# Reading a nanobody interface with a PqqD family protein

A phenylalanine sits in a loop of the target, a PqqD family protein from Bacteroidales, with several side chains of a 116-residue nanobody gathered around it.

Target sequence: MRKRQGFVLRSVCGEQFLIAEGEENIDFGNLVSMNESSVFLWNSIADGQEFTVDTLVDTLLSEYDVPYDKAREDAEDLCNDMLRGGVIVE

Starting nanobody: EVQLVESGGGLVQAGGSLRLFCAASGFDSDYVLMAWLRQAPGKRREWVALIFSNGGIKYADSVKDRFTISRDNAKNTVSLQMNSLKPEDTAIYFCARLKYHTPALWGQGTQVTVSS

A model of the two together, with the target as the first chain:
Amino acid sequence: MRKRQGFVLRSVCGEQFLIAEGEENIDFGNLVSMNESSVFLWNSIADGQEFTVDTLVDTLLSEYDVPYDKAREDAEDLCNDMLRGGVIVE
Amino acid sequence: EVQLVESGGGLVQAGGSLRLFCAASGFDSDYVLMAWLRQAPGKRREWVALIFSNGGIKYADSVKDRFTISRDNAKNTVSLQMNSLKPEDTAIYFCARLKYHTPALWGQGTQVTVSS
Repeated sequence: MRKRQGFVLRSVCGEQFLIAEGEENIDFGNLVSMNESSVFLWNSIADGQEFTVDTLVDTLLSEYDVPYDKAREDAEDLCNDMLRGGVIVE
Repeated sequence: EVQLVESGGGLVQAGGSLRLFCAASGFDSDYVLMAWLRQAPGKRREWVALIFSNGGIKYADSVKDRFTISRDNAKNTVSLQMNSLKPEDTAIYFCARLKYHTPALWGQGTQVTVSS
């Protein structure tokens, strides 16, 4: 998987979202909301970097004190959300 | 399974008021925001009002100062008070819930018709 270019983090009422740069309308069907760990993971991936669910799990386990099963579930859910939101590509 | 059910729609004359309700079955407090959206005939669905779990509120410019979103924690409901209604407010109104890392949850919608 790789990041699609042209997405930025935007803050709305203290919550962060990945929104297309220059986009003014919010597409609620595919909106990607980002918590603290999701923002950290997003920023840990360079533009053009290939990554997998395992890449994100390893990054989570290195930075956070969480069980493997939780880290894997969260990483899988985030990847599925980002794929649905069109912010990453296979 | 969580379900969202909208109610309170109907026919109202321009300048009138209506209050919509969104009831959540199996409500959980781990959400980012609740929203009201609307879809007029032949148009795309657009957001109208947002209420964030932290208490933040945001309105679309077209409804600002006429509509008020609120939450009743005791009843697990979100409501939309709609004042000074205009014919262009005619639409199906949907309630939605957003959580981190999951697809948005949508209600079935309630029809609002504003006659001139």

Numbering runs sequentially along each chain rather than by an antibody scheme. All structures and effects on binding here are computed predictions, not measurements.

That phenylalanine is the target's Phe28, touched by the binder's Leu33, Ala35, Leu37, Trp47, Leu50 and Trp106. The binder's CDR2 loop meets the target's Val12, Cys13, Glu15 and Phe17, while CDR3 runs past target residues 31 to 35 toward a helix bearing Asp81 and Arg84. Each trial makes substitutions in the current lead, initially this starting design.

## Trial 1: Val32→Phe/Tyr100→Val

Should Val32→Phe/Tyr100→Val go into affinity maturation? No, it is predicted to undermine binding severely. In the lead, CDR1's Val32 rests against the target's Glu15 and Phe17, while CDR3's Tyr100 hydrogen-bonds to Glu15 and lies along Ser33, Met34 and Asn35. The variant has no reliable pose. Crowding by phenylalanine or loss of the tyrosine could each be responsible.

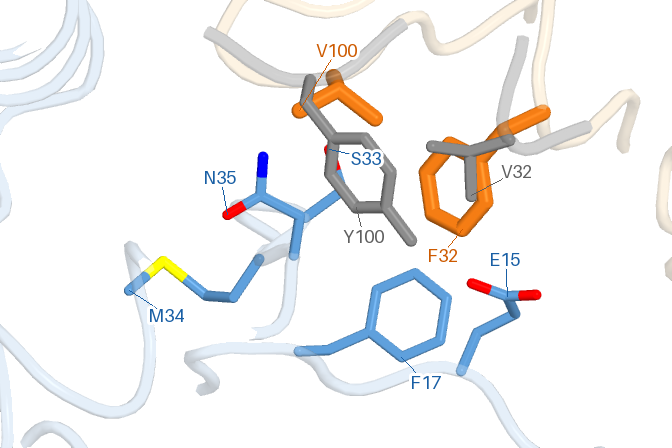
Val32→Phe/Tyr100→Val beside the target's Glu15, Phe17 and Ser33 to Asn35, with old side chains gray, new ones orange and target residues blue. Throughout, dashed lines are the polar contacts of just the one model drawn; the description keeps to bonds found in a majority of the models.

## Trial 2: Phe52→Tyr/Gly56→Gln

Is the Phe52→Tyr/Gly56→Gln version a better binder than the current lead? No, it is predicted to be far poorer. In CDR2, Phe52 nestles among the target's Val12, Cys13, Glu15 and Phe17, and Gly56 grazes Cys13. The variant cannot be placed with confidence. The added hydroxyl may not fit, or the loop may need glycine's flexibility.

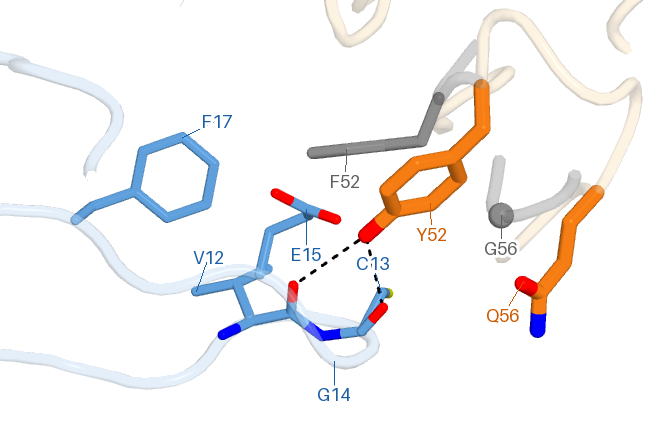
Phe52→Tyr/Gly56→Gln near the target's Val12 to Glu15 and Phe17.

## Trial 3: Tyr100→Gln

Does Tyr100→Gln make the association less stable? Yes, much less stable in the prediction, with no dependable pose. Glutamine can donate a hydrogen bond, but it lacks tyrosine's reach and flat ring. The site probably needs that shape to span the target's Glu15 and Ser33 to Asn35.

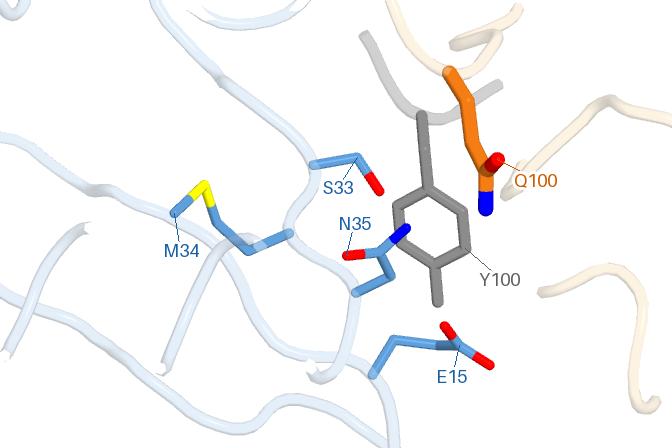
Tyr100→Gln with the target's Glu15, Ser33, Met34 and Asn35.

## Trial 4: Val32→Leu/Phe52→Ile

Were the binder to carry Val32→Leu/Phe52→Ile, how would it fare? Far worse than the current lead, by prediction. Both original side chains touch the target's Glu15 and Phe17, and no convincing complex forms with their replacements. Since both positions stay hydrophobic, shape seems to matter, though this trial cannot say at which.

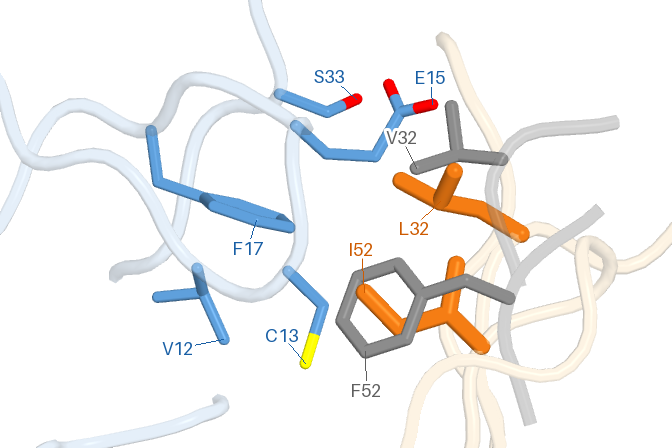
Val32→Leu/Phe52→Ile by the target's Val12, Cys13, Glu15, Phe17 and Ser33.

## Trial 5: Ala35→Trp

Does Ala35→Trp deserve a place in affinity maturation? It is optional, as predicted binding is about unchanged. At this CDR1 position, tryptophan keeps alanine's contact with the target's Phe28 and adds Gly29. However, the binder's Leu37 and Trp106 lose Phe28, so the large ring appears to trade one set of contacts for another. The lead stays as it is.

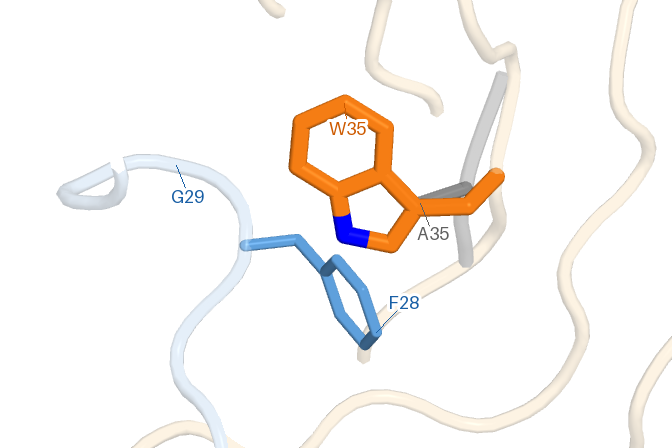
Ala35→Trp next to the target's Phe28 and Gly29.

## Trial 6: Ala35→Ile/Thr102→Lys

Would Ala35→Ile/Thr102→Lys give a better binder? Yes, it is predicted to bind better, and it becomes the current lead. In CDR3, Thr102 only brushes the target's Asp81 and Arg84, whereas lysine forms a salt bridge with Asp81, despite the positive Arg84 nearby. The binder's His101 also gains a backbone hydrogen bond with the target's Ser33.

Ile35 still touches the target's Phe28, but the binder's Leu33 and Leu37 no longer do. The salt bridge is a plausible source of the gain, although this pair alone cannot establish that.

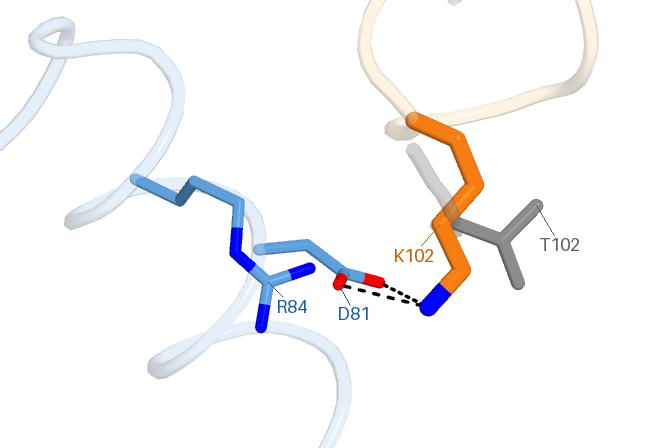
Thr102→Lys with the target's Asp81 and Arg84.

## Trial 7: Phe52→Ile

Is the complex less stable with Phe52→Ile alone? Yes, its computed stability falls sharply. Isoleucine keeps the target's Cys13 and Glu15 but loses Val12 and Phe17, and the binder's Asn54 drops its hydrogen bond to the Cys13 backbone. The broad ring probably bridges this patch and helps position the rest of CDR2.

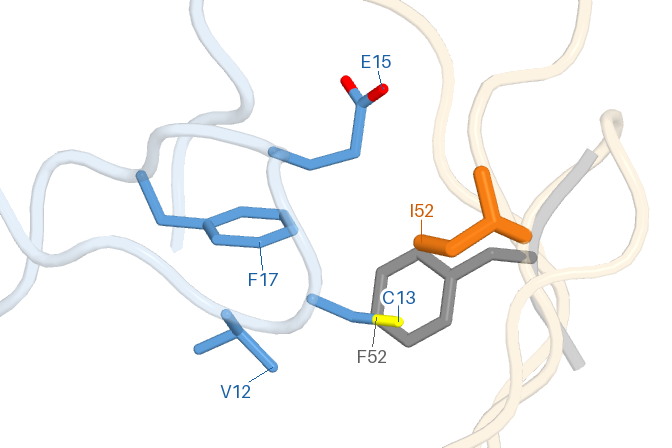
Phe52→Ile among the target's Val12, Cys13, Glu15 and Phe17.

## Trial 8: Ala104→Gln

How would a binder with Ala104→Gln compare with the current lead? It is expected to do far worse. Ala104, in CDR3, sits against the target's Gly29, while glutamine loses that contact and only skims Phe28 and Leu31. A longer, polar side chain seems ill suited to this close approach.

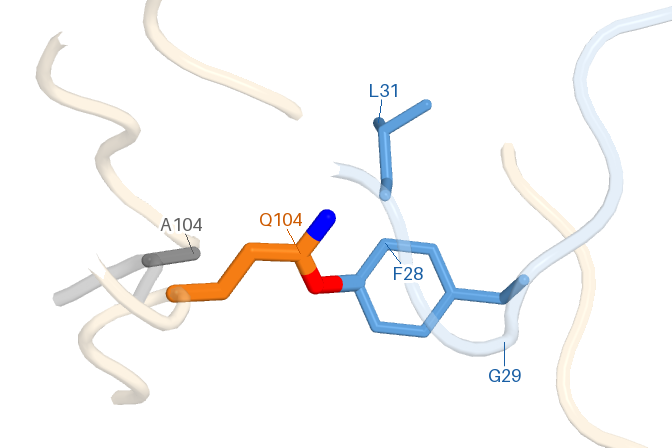
Ala104→Gln near the target's Phe28, Gly29 and Leu31.

## Trial 9: Ile35→Leu/His101→Ile

Should Ile35→Leu/His101→Ile be taken forward? No, the pair is predicted to weaken binding. Leu35 still meets the target's Phe28. In CDR3, Ile101 retains histidine's backbone bond to the target's Ser33 and its contacts with Met34, Leu78 and Asp81, but cannot hydrogen-bond to Ser38. The binder's Leu98 also loses the target's Phe17 and Ser33. The missing hydrogen bond may matter, but neither substitution is isolated.

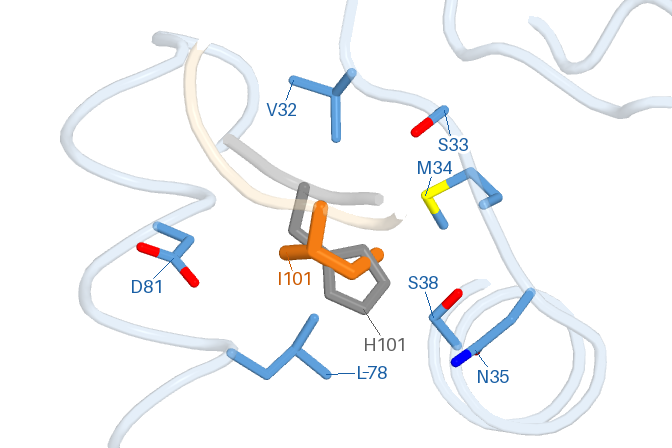
His101→Ile with the target's Val32 to Asn35, Ser38, Leu78 and Asp81.

## Trial 10: Pro103→Tyr

Does the Pro103→Tyr version outdo the current lead? No, it is modelled as a much poorer binder. Pro103 leans on the target's Arg84, and tyrosine leaves no trustworthy pose. Proline restricts the backbone, so replacing it may loosen CDR3 as well as adding bulk.

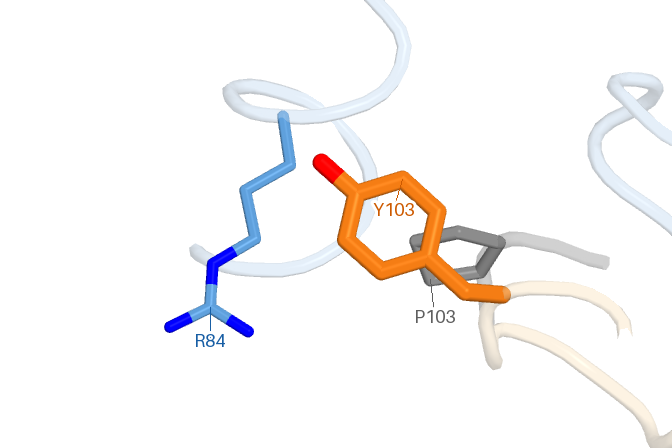
Pro103→Tyr beside the target's Arg84.

## Trial 11: Val32→Met/Phe52→Arg

Does Val32→Met/Phe52→Arg destabilize the association? Yes, severely, according to the prediction. In this lead Val32 touches the target's Glu15 and Ser33, and Phe52 covers its usual patch; the variant finds no credible placement. Arginine might seem a partner for Glu15, but it would also put charge against nonpolar Val12 and Phe17. Methionine's share is unknown.

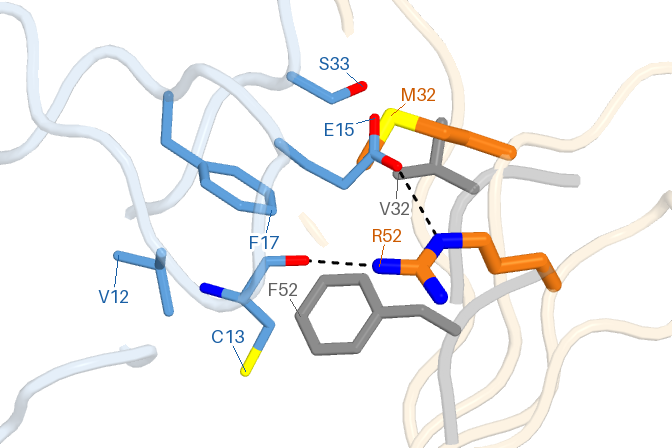
Val32→Met/Phe52→Arg by the target's Val12, Cys13, Glu15, Phe17 and Ser33.

## Trial 12: Leu50→Ile/Pro103→Ala

With Leu50→Ile/Pro103→Ala, how would the binder perform? Worse than the current lead, the prediction suggests. CDR2's position 50 stays on the target's Phe28, but Ala103 nearly loses Arg84. The binder's Lys102 gains a salt bridge to the target's Asp77, while His101 loses its backbone bond with Ser33. CDR3 may shift without proline, though Ile50 could contribute too.

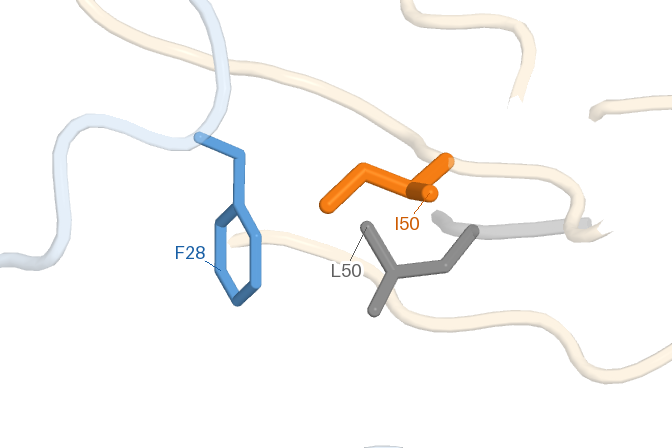
Leu50→Ile against the target's Phe28.

## Trial 13: Lys102→Arg

Is Lys102→Arg worth including in affinity maturation? No, it is expected to harm binding greatly. Arginine keeps the positive charge but loses the salt bridge, making only glancing contact with the target's Asp81 and Arg84. Its broader tip may be harder to seat beside Arg84, so charge alone appears insufficient.

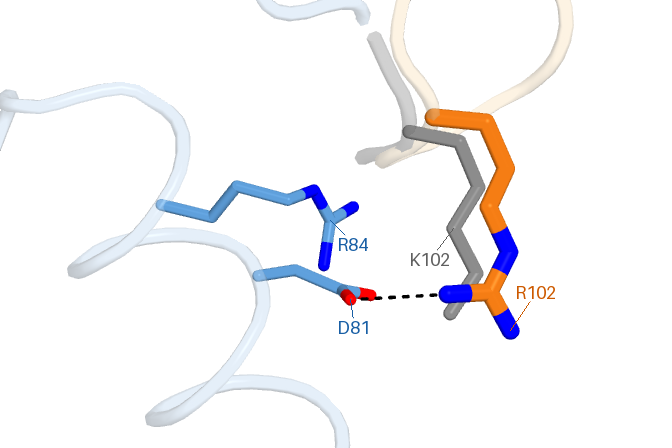
Lys102→Arg with the target's Asp81 and Arg84.

## Trial 14: Ile35→Leu/Leu50→Met

Is Ile35→Leu/Leu50→Met an improvement on the current lead? No, it is predicted to bind less well. Both positions keep touching the target's Phe28, so their own contacts do not explain the result. Elsewhere, the binder's Leu98 exchanges the target's Phe17 and Ser33 for Leu31, and Ala104 loses Gly29, which suggests a change in how CDR3 sits.

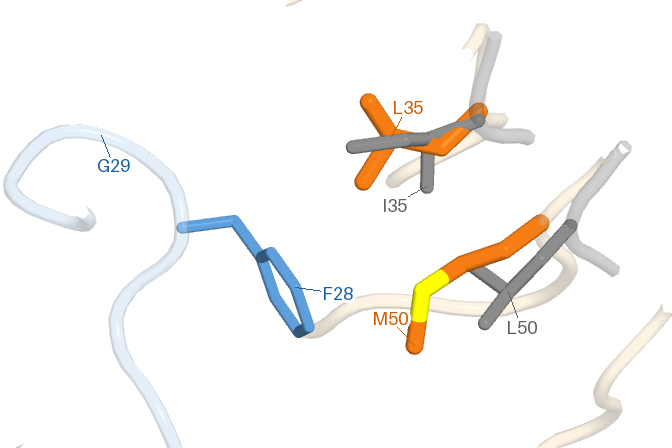
Ile35→Leu/Leu50→Met around the target's Phe28 and Gly29.

## Trial 15: Ile35→Ala

Does Ile35→Ala make the complex less stable? No, it is predicted to become more stable, and this variant is now the current lead. Alanine still touches the target's Phe28, and the binder's Leu33 regains that ring. The binder's Trp47 and Leu98 pick up the target's Ile26 and Leu31 respectively, although contacts with Gly29 are lost.

Isoleucine's branched shape may hinder its neighbours; size alone is no explanation, since tryptophan is tolerated here. With alanine restored, the gain over the start belongs to Thr102→Lys.

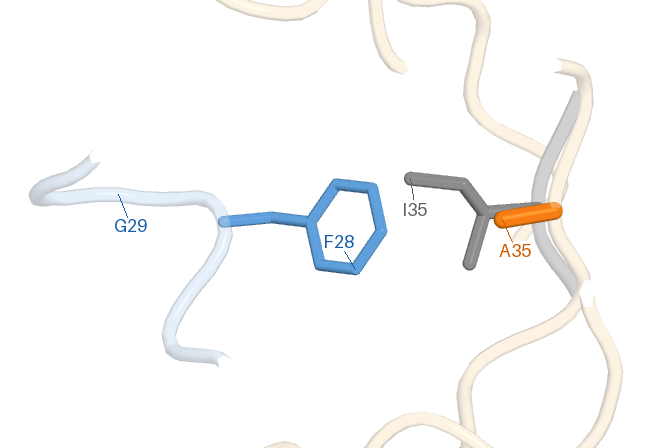
Ile35→Ala beside the target's Phe28 and Gly29.

## Trial 16: Leu33→Lys

Were the binder given Leu33→Lys, how would it fare? Far worse than the current lead in the prediction, with no reliable pose. CDR1's Leu33 touches both Phe17 and Phe28 of the target. Lysine would probably bury a charge between these rings, where leucine offers a compatible nonpolar surface.

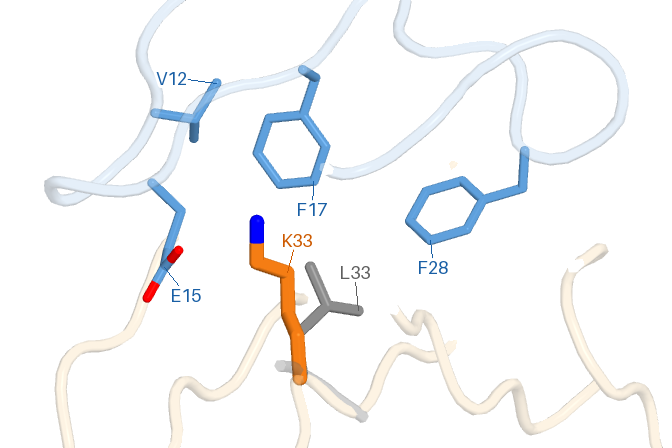
Leu33→Lys, laid onto the earlier design's pose, with the target's Val12, Glu15, Phe17 and Phe28.

## What this target wants from a binder

The best design overall comes from trial 15 and differs from the start only by Thr102→Lys. It is predicted to bind far better than the start, with moderate confidence in the modelled interface.

Final nanobody: EVQLVESGGGLVQAGGSLRLFCAASGFDSDYVLMAWLRQAPGKRREWVALIFSNGGIKYADSVKDRFTISRDNAKNTVSLQMNSLKPEDTAIYFCARLKYHKPALWGQGTQVTVSS

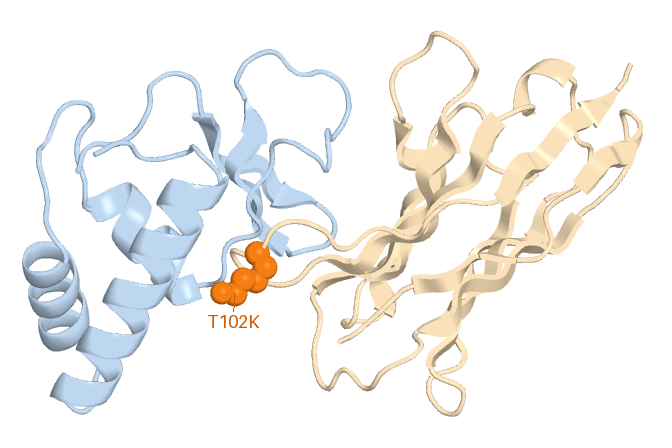
The whole final complex, with the target pale blue, the binder pale orange and the side chain that differs from the start as orange spheres.

The predictions favor a nonpolar cradle for the target's Phe28, including the binder's Leu33, Ala35 and Leu50. They favor phenylalanine at binder position 52, spanning the target's Val12 and Phe17, and tyrosine at 100, offering both a ring and a hydrogen bond to the target's Glu15. Binder position 102 does best with lysine, paired with the target's Asp81, followed in CDR3 by the compact Pro103 and Ala104. The binder's Val32, Leu50, Gly56 and His101 are sensible to keep, though they are only ever changed in pairs.

The predictions argue against a charge at binder position 33, isoleucine at 35, giving up the rings at 52 or 100, and large side chains at 103 or 104. Even a mild-looking swap, such as arginine for lysine at 102, can carry a large predicted cost.